The target is a DUF2007 domain-containing protein from Weeksellaceae.

Target sequence: MKNPVPVFESESEKEIITVKALLEDAGIAVTDSGADHPKEDNGLASLFVDLPDEARAFKIIDAWLQENESE

Starting nanobody, numbered sequentially along the chain: QVQLVESGGGLVQAGGSLRLSCAASGSISSIILMGWYRQAPGKERELVAAIDSDGDTYYADSVKGRFTISRDNAKNTVYLQMNSLKPEDTAVYYCNFEAQVPSPYGPKLGVYWGKGTPVTVSS

Here is the predicted structure of the unmutated complex.
Amino acid sequence: MKNPVPVFESESEKEIITVKALLEDAGIAVTDSGADHPKEDNGLASLFVDLPDEARAFKIIDAWLQENESE
Amino acid sequence: QVQLVESGGGLVQAGGSLRLSCAASGSISSIILMGWYRQAPGKERELVAAIDSDGDTYYADSVKGRFTISRDNAKNTVYLQMNSLKPEDTAVYYCNFEAQVPSPYGPKLGVYWGKGTPVTVSS
């Protein structure tokens, strides 16, 4: 991964696992900042993709987030 | 169930052209991304081109200027026009959709892949 950029952050291990799997299923390579140890400075885990994949990753993540908007 | 069917692959001489098509069947609520990936023997699958719901396009550096992605949203179909083909373009080409489909709990995002269409570019 040449130019990693963050695309998703969450306190929820379940969300990190779900979003990582979704991006990987779509053919996007993903690095998990907390793959061994999920906590960071602010209690968030982060997912990173290579810079050329950033825009496509956001499209997928935004769609995933929107499907949770029905109450 | 959503199914993707690719067509248009085959054998072509270097410098030639091919046009790939991929049509989605089944019930689709919305399409987030459509695209083409390719995998040569012994290599990882790589992005070739993608087009999103806004019409923005994304190309691998190796194909910029030679390949053009387009879509027909009324037919849930994506196309790849491949010009100035090189032996390095030899691979199995897979279409890919990221789409929301109807479910009992509202639209559900899924990732769908075609079975692949082989492209061989001879020198």

All structures and binding effects here are computational predictions, with no experimental measurement behind them.

## Mutant 1

L33I/E98I/Q100D alters CDR1 and CDR3 of the starting binder. L33 lies against target R56, K59 and I60, E98 meets target A26 and I60, and Q100 grazes target A63 and E67. Predicted affinity is higher, and the mutant becomes the incumbent. Both isoleucines keep their predecessors' partners, while D100 sits near the like-charged target E67. Removing a carboxylate from the nonpolar A26/I60 patch may outweigh that repulsion, although no replacement is tested alone.

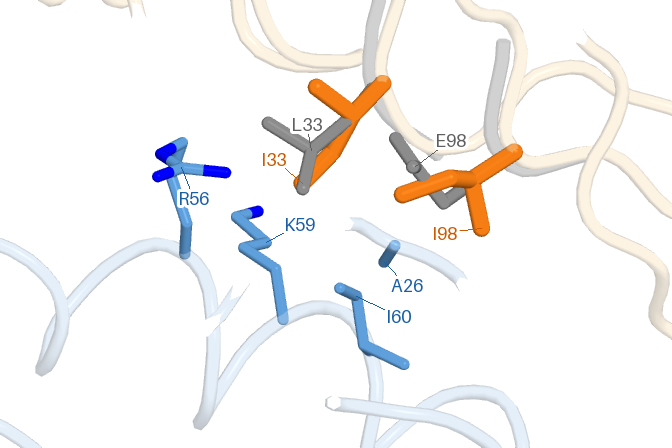
L33I/E98I beside target A26, R56, K59 and I60, with old side chains gray, new ones orange and target residues blue. Each close-up shows one of several predicted models, with close polar atoms joined by dashes; a bond that most other predictions lack is treated as absent in the text.

## Mutant 2

S53D/Y58T changes CDR2, where S53 only brushes target K59 and Y58 rests on target A55 and R56. The pair is predicted to strengthen binding and is carried forward. D53 forms a salt bridge with K59, T58 has no persistent partner, and binder L109 loses target L22. The added charge pairing plausibly more than repays the lost packing.

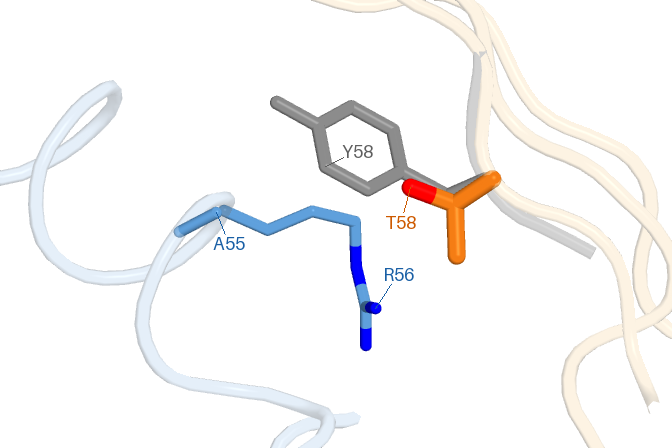
Y58T near target A55 and R56.

## Mutant 3

In I32T/D54E/L109F, binder I32 starts against target K59 and A63, and D54 pairs with K59. L109 contacts target A63 and W64, with a backbone hydrogen bond to E67. Predicted binding is much weaker, so mutant 2 remains the incumbent. E54 keeps the salt bridge and F109 adds packing with target L22, I60 and E67, but T32 loses A63. Polarity at 32 or excess bulk at 109 could be responsible.

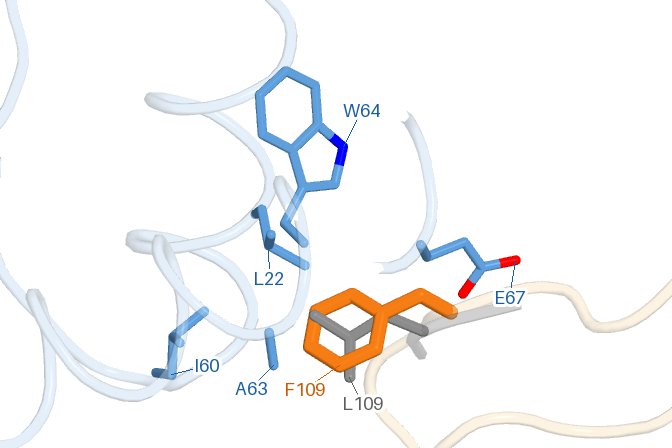
L109F among target L22, I60, A63, W64 and E67.

## Mutant 4

I33S/D53Y/D100N replaces the binder's contact with target R56, K59 and I60, one salt bridge to K59, and the acid near target E67. It comes out far behind in the prediction. S33 only hydrogen-bonds to R56, Y53 leans on K59, and N100 has no lasting contact. Binder D56 gains a salt bridge to target K59, N96 a hydrogen bond to target R56, and W113 contact with target G27. These apparently cannot replace the lost packing and charge.

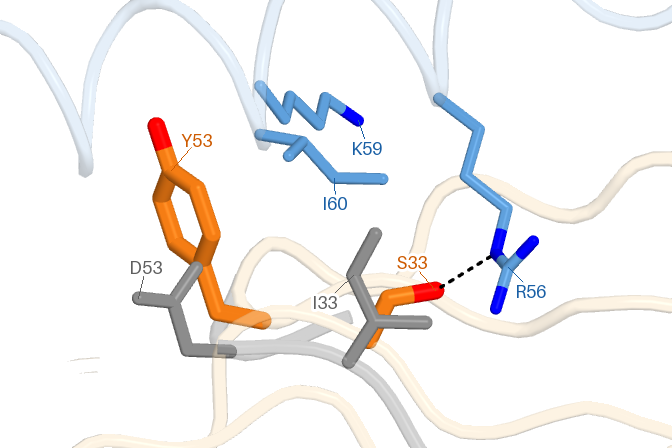
I33S/D53Y with target R56, K59 and I60.

## Mutant 5

S29F/D53S/D100E changes S29, which has no steady partner, D53, which bridges to target K59, and D100, near target E67. The combination is expected to reduce affinity sharply. F29 and E100 make no consistent contact, S53 scarcely reaches K59, and binder I32 loses that lysine too. A looser hold on K59 is the likeliest explanation.

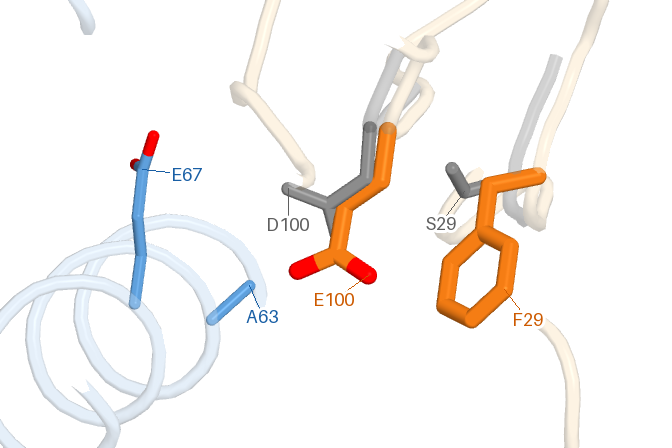
S29F/D100E, shown with target A63 and E67.

## Mutant 6

D52N/D53Y/I98L alters two aspartates that contact target K59 and the isoleucine against target A26 and I60. Predicted affinity is far lower. The mutant cannot be placed reliably on the target, so its contacts are unknown. Losing two negative charges beside the lysine is a plausible cause, though the different branching of L98 may also matter.

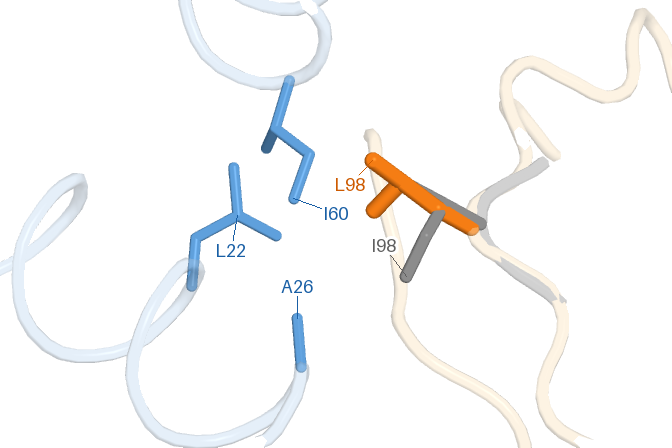
I98L overlaid on the incumbent's pose, with target L22, A26 and I60.

## Mutant 7

D52S/D100E/L109P involves D52 against target K59, D100 near target E67, and L109 on target A63, W64 and E67. It is predicted to weaken binding greatly, and no dependable binding geometry emerges. Proline restricts the backbone and lacks an amide hydrogen, which could disturb the bond to E67, while S52 removes a charge near K59.

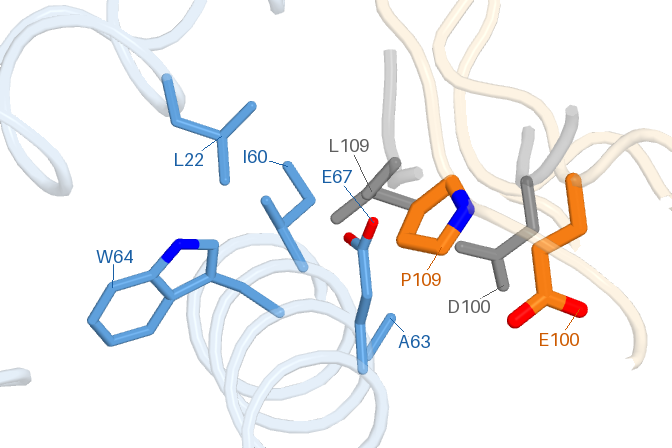
L109P/D100E with target L22, I60, A63, W64 and E67.

## Mutant 8

D52Q/L109V changes the binder residues resting on target K59 and on target A63 and W64, respectively. This mutant comes out behind in the prediction. Q52 still touches K59, but neighboring binder D54 loses its salt bridge. V109 retains W64 and the backbone bond to target E67 without reaching A63. Both the lost pairing and the shorter side chain probably contribute.

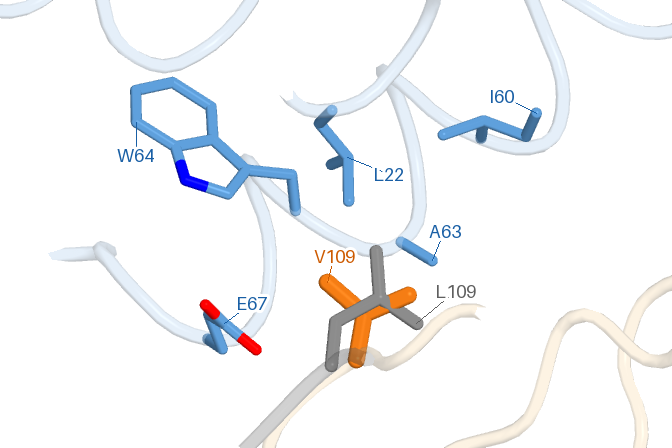
L109V facing target L22, I60, A63, W64 and E67.

## Mutant 9

I32T/D52G/N96G replaces I32, against target K59 and A63, D52, also against K59, and N96, which skims target A26. Predicted binding is far weaker, with the binder's placement uncertain. Two of the replacements reduce the cover around K59, and the glycines may also loosen their loops.

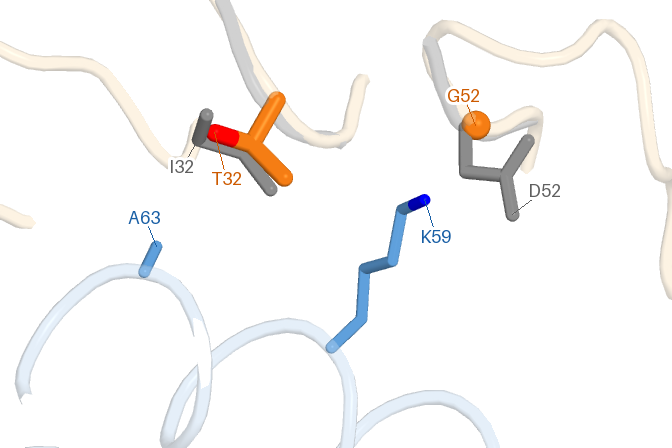
I32T/D52G overlaid on the incumbent's pose, with target K59 and A63.

## Mutant 10

I98R/V111W modifies CDR3, where I98 contacts target A26 and I60 and V111 contacts target D25 and A26. The pair is expected to reduce affinity substantially, and the complex is too uncertain to assign contacts. Arginine brings charge to a nonpolar patch, and tryptophan may be too large for the space beside A26.

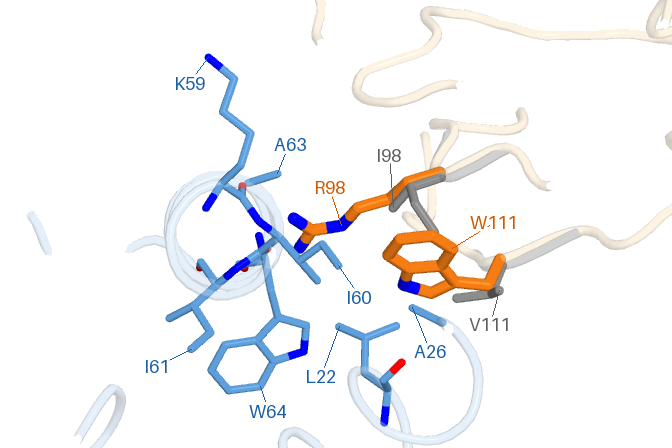
I98R/V111W overlaid on the incumbent's pose, with target residues including L22, A26, I60 and W64.

## Mutant 11

I32S/I33A/D53W changes the CDR1 isoleucines that together cover target R56, K59, I60 and A63, plus an aspartate paired with K59. Predicted affinity is much lower, and no well-defined complex results. The small side chains presumably leave the helix surface uncovered, while tryptophan cannot supply a salt bridge.

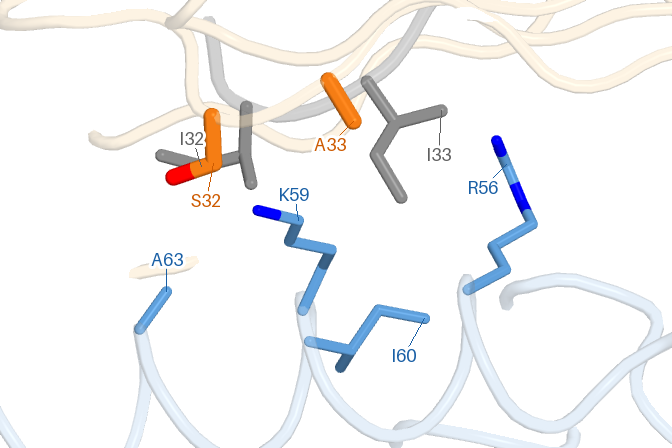
I32S/I33A near target R56, K59, I60 and A63.

## Mutant 12

In I33L/A50D/K108N, I33 initially spans target R56, K59 and I60, while A50 and K108 lightly touch target R56 and E67, respectively. The mutant comes out well behind in the prediction. D50 gains a salt bridge to R56 and N108 a backbone hydrogen bond to E67, but L33 retains only R56. Leucine reaches all three partners in the starting design, so the accompanying replacements may have shifted the fit.

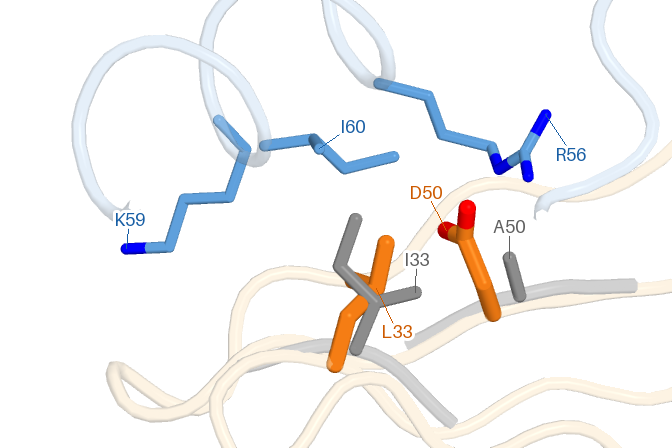
I33L/A50D beside target R56, K59 and I60.

## Mutant 13

I32V/D54N/K108Y replaces I32 on target K59 and A63, D54 paired with K59, and K108 at the fringe of target E67. It is predicted to weaken binding markedly and yields no trustworthy arrangement. Although V32 and N54 resemble the originals, they remove a carbon and a charge near K59, which may matter together. The role of Y108 is unresolved.

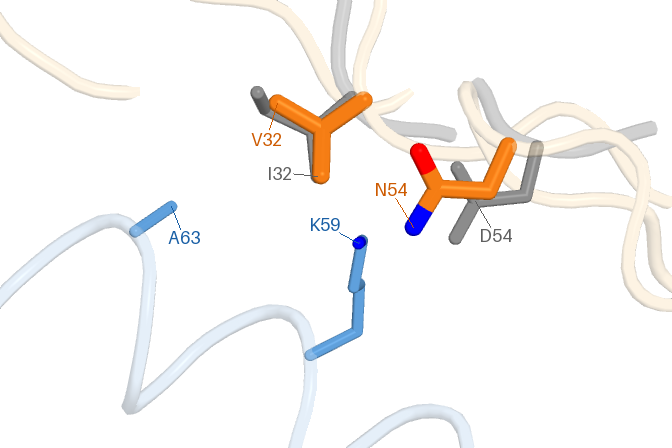
I32V/D54N with target K59 and A63.

## Mutant 14

I32D/I33W changes the binder's contacts with target K59 and A63 at position 32, and with target R56, K59 and I60 at 33. Predicted binding is much weaker, and the docking is unreliable. Aspartate probably suits the nonpolar A63 poorly despite the nearby lysine, and tryptophan may crowd the helix.

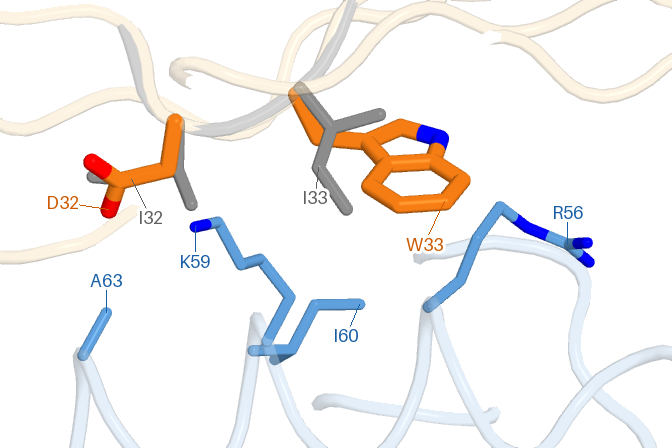
I32D/I33W overlaid on the incumbent's pose, with target R56, K59, I60 and A63.

## Mutant 15

I98L/L109A alters I98, against target A26 and I60, and L109, against target A63 and W64. A large drop in affinity is expected, and the new contacts cannot be determined. Alanine likely leaves W64 poorly covered, although an effect of L98 cannot be excluded.

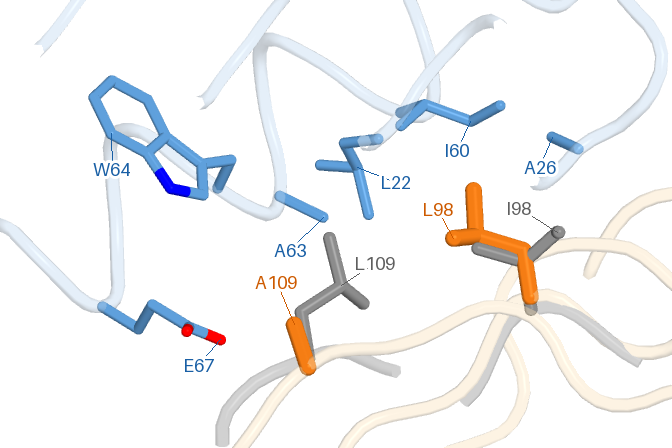
I98L/L109A overlaid on the incumbent's pose, with target L22, A26, I60, A63, W64 and E67.

## Mutant 16

D52G/D54G replaces two CDR2 aspartates, one lying against target K59 and the other salt-bridged to it. Predicted affinity is far lower, with no settled binding mode. Binder D53 alone appears insufficient, though added loop flexibility could matter as well as lost charge.

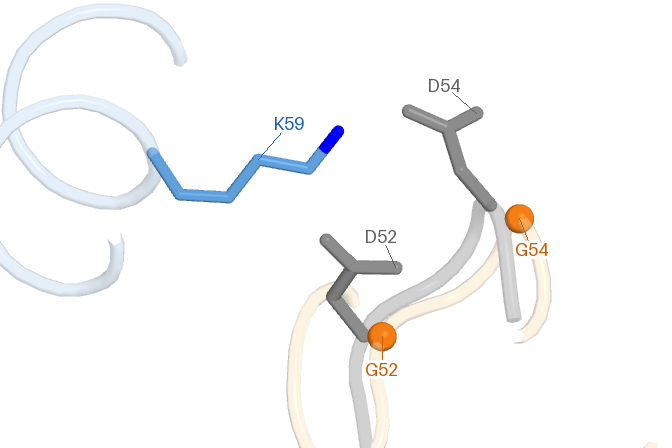
D52G/D54G overlaid on the incumbent's pose, with target K59.

## Mutant 17

S29F/L109I/G110E changes S29 and G110, neither in steady contact, and L109, which meets target A63 and W64 and bonds through its backbone to E67. The mutant comes out ahead in the prediction and replaces mutant 2 as the incumbent. I109 loses that bond but nestles against target L22, A63, W64 and E67, and binder D100 now touches E67. F29 and E110 have no persistent partners, so the fit of I109 is the likeliest, though unisolated, cause.

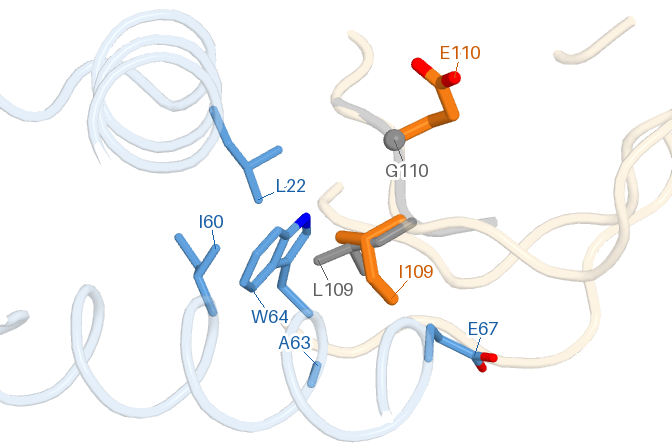
L109I/G110E with target L22, I60, A63, W64 and E67.

## Mutant 18

I98L/I109Y/V111S replaces three aliphatic CDR3 residues: I98 on target A26 and I60, I109 on target L22, A63, W64 and E67, and V111 on target D25 and A26. Predicted binding is far weaker than the incumbent's, and the binder's position is undefined. Tyrosine may overfill its site while serine gives up nonpolar contact.

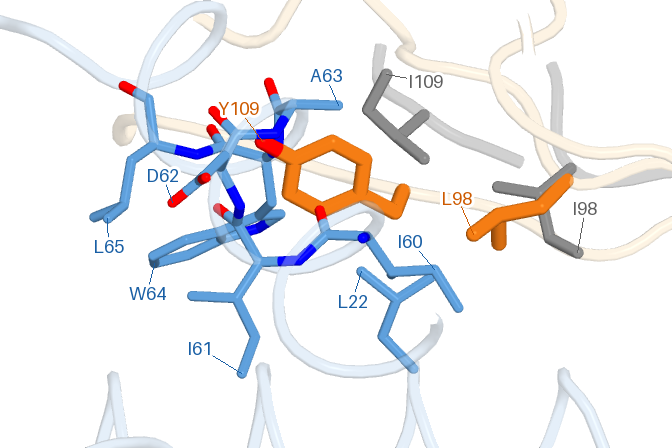
I98L/I109Y overlaid on the incumbent's pose, with target residues including L22, I60, A63 and W64.

## Design preferences

The best design is mutant 17, carrying S29F/L33I/S53D/Y58T/E98I/Q100D/L109I/G110E. Its predicted affinity is much higher than the starting design's, and its interface is modelled with moderate confidence.

Final sequence: QVQLVESGGGLVQAGGSLRLSCAASGSIFSIIIMGWYRQAPGKERELVAAIDDDGDTTYADSVKGRFTISRDNAKNTVYLQMNSLKPEDTAVYYCNFIADVPSPYGPKIEVYWGKGTPVTVSS

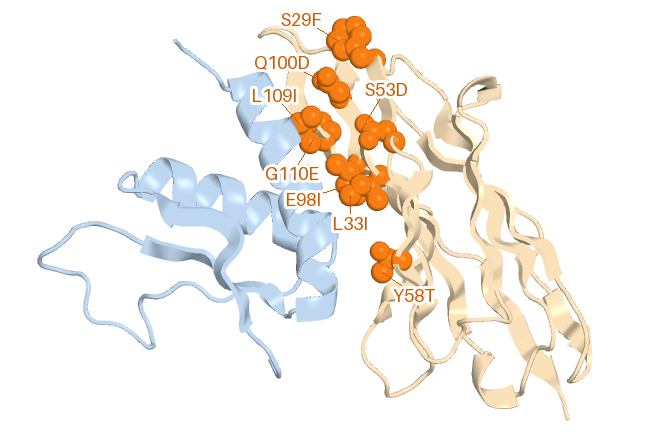
The final complex, with the target pale blue, the binder pale orange and side chains that differ from the start as orange spheres.

The predictions favor medium-sized, branched aliphatic side chains against the target's helices: I32 on K59 and A63, I33 on R56, K59 and I60, I98 on A26 and I60, I109 on L22, A63, W64 and E67, and V111 on D25 and A26. They also favor aspartates at binder positions 52, 53 and 54, all salt-bridged to target K59 in the final model.

The binder's framework supplies further contacts, which no mutant tests. Y37 hydrogen-bonds to target R56 and the A26 backbone, L47 rests on R56, and W113 hydrogen-bonds to the target D25 backbone.

Because replacements come in groups, preferences at single positions remain inferences. The predictions argue against removing CDR2's negative charges, placing small, polar, charged or aromatic residues at the aliphatic positions, and trading nonpolar packing for extra polar contacts.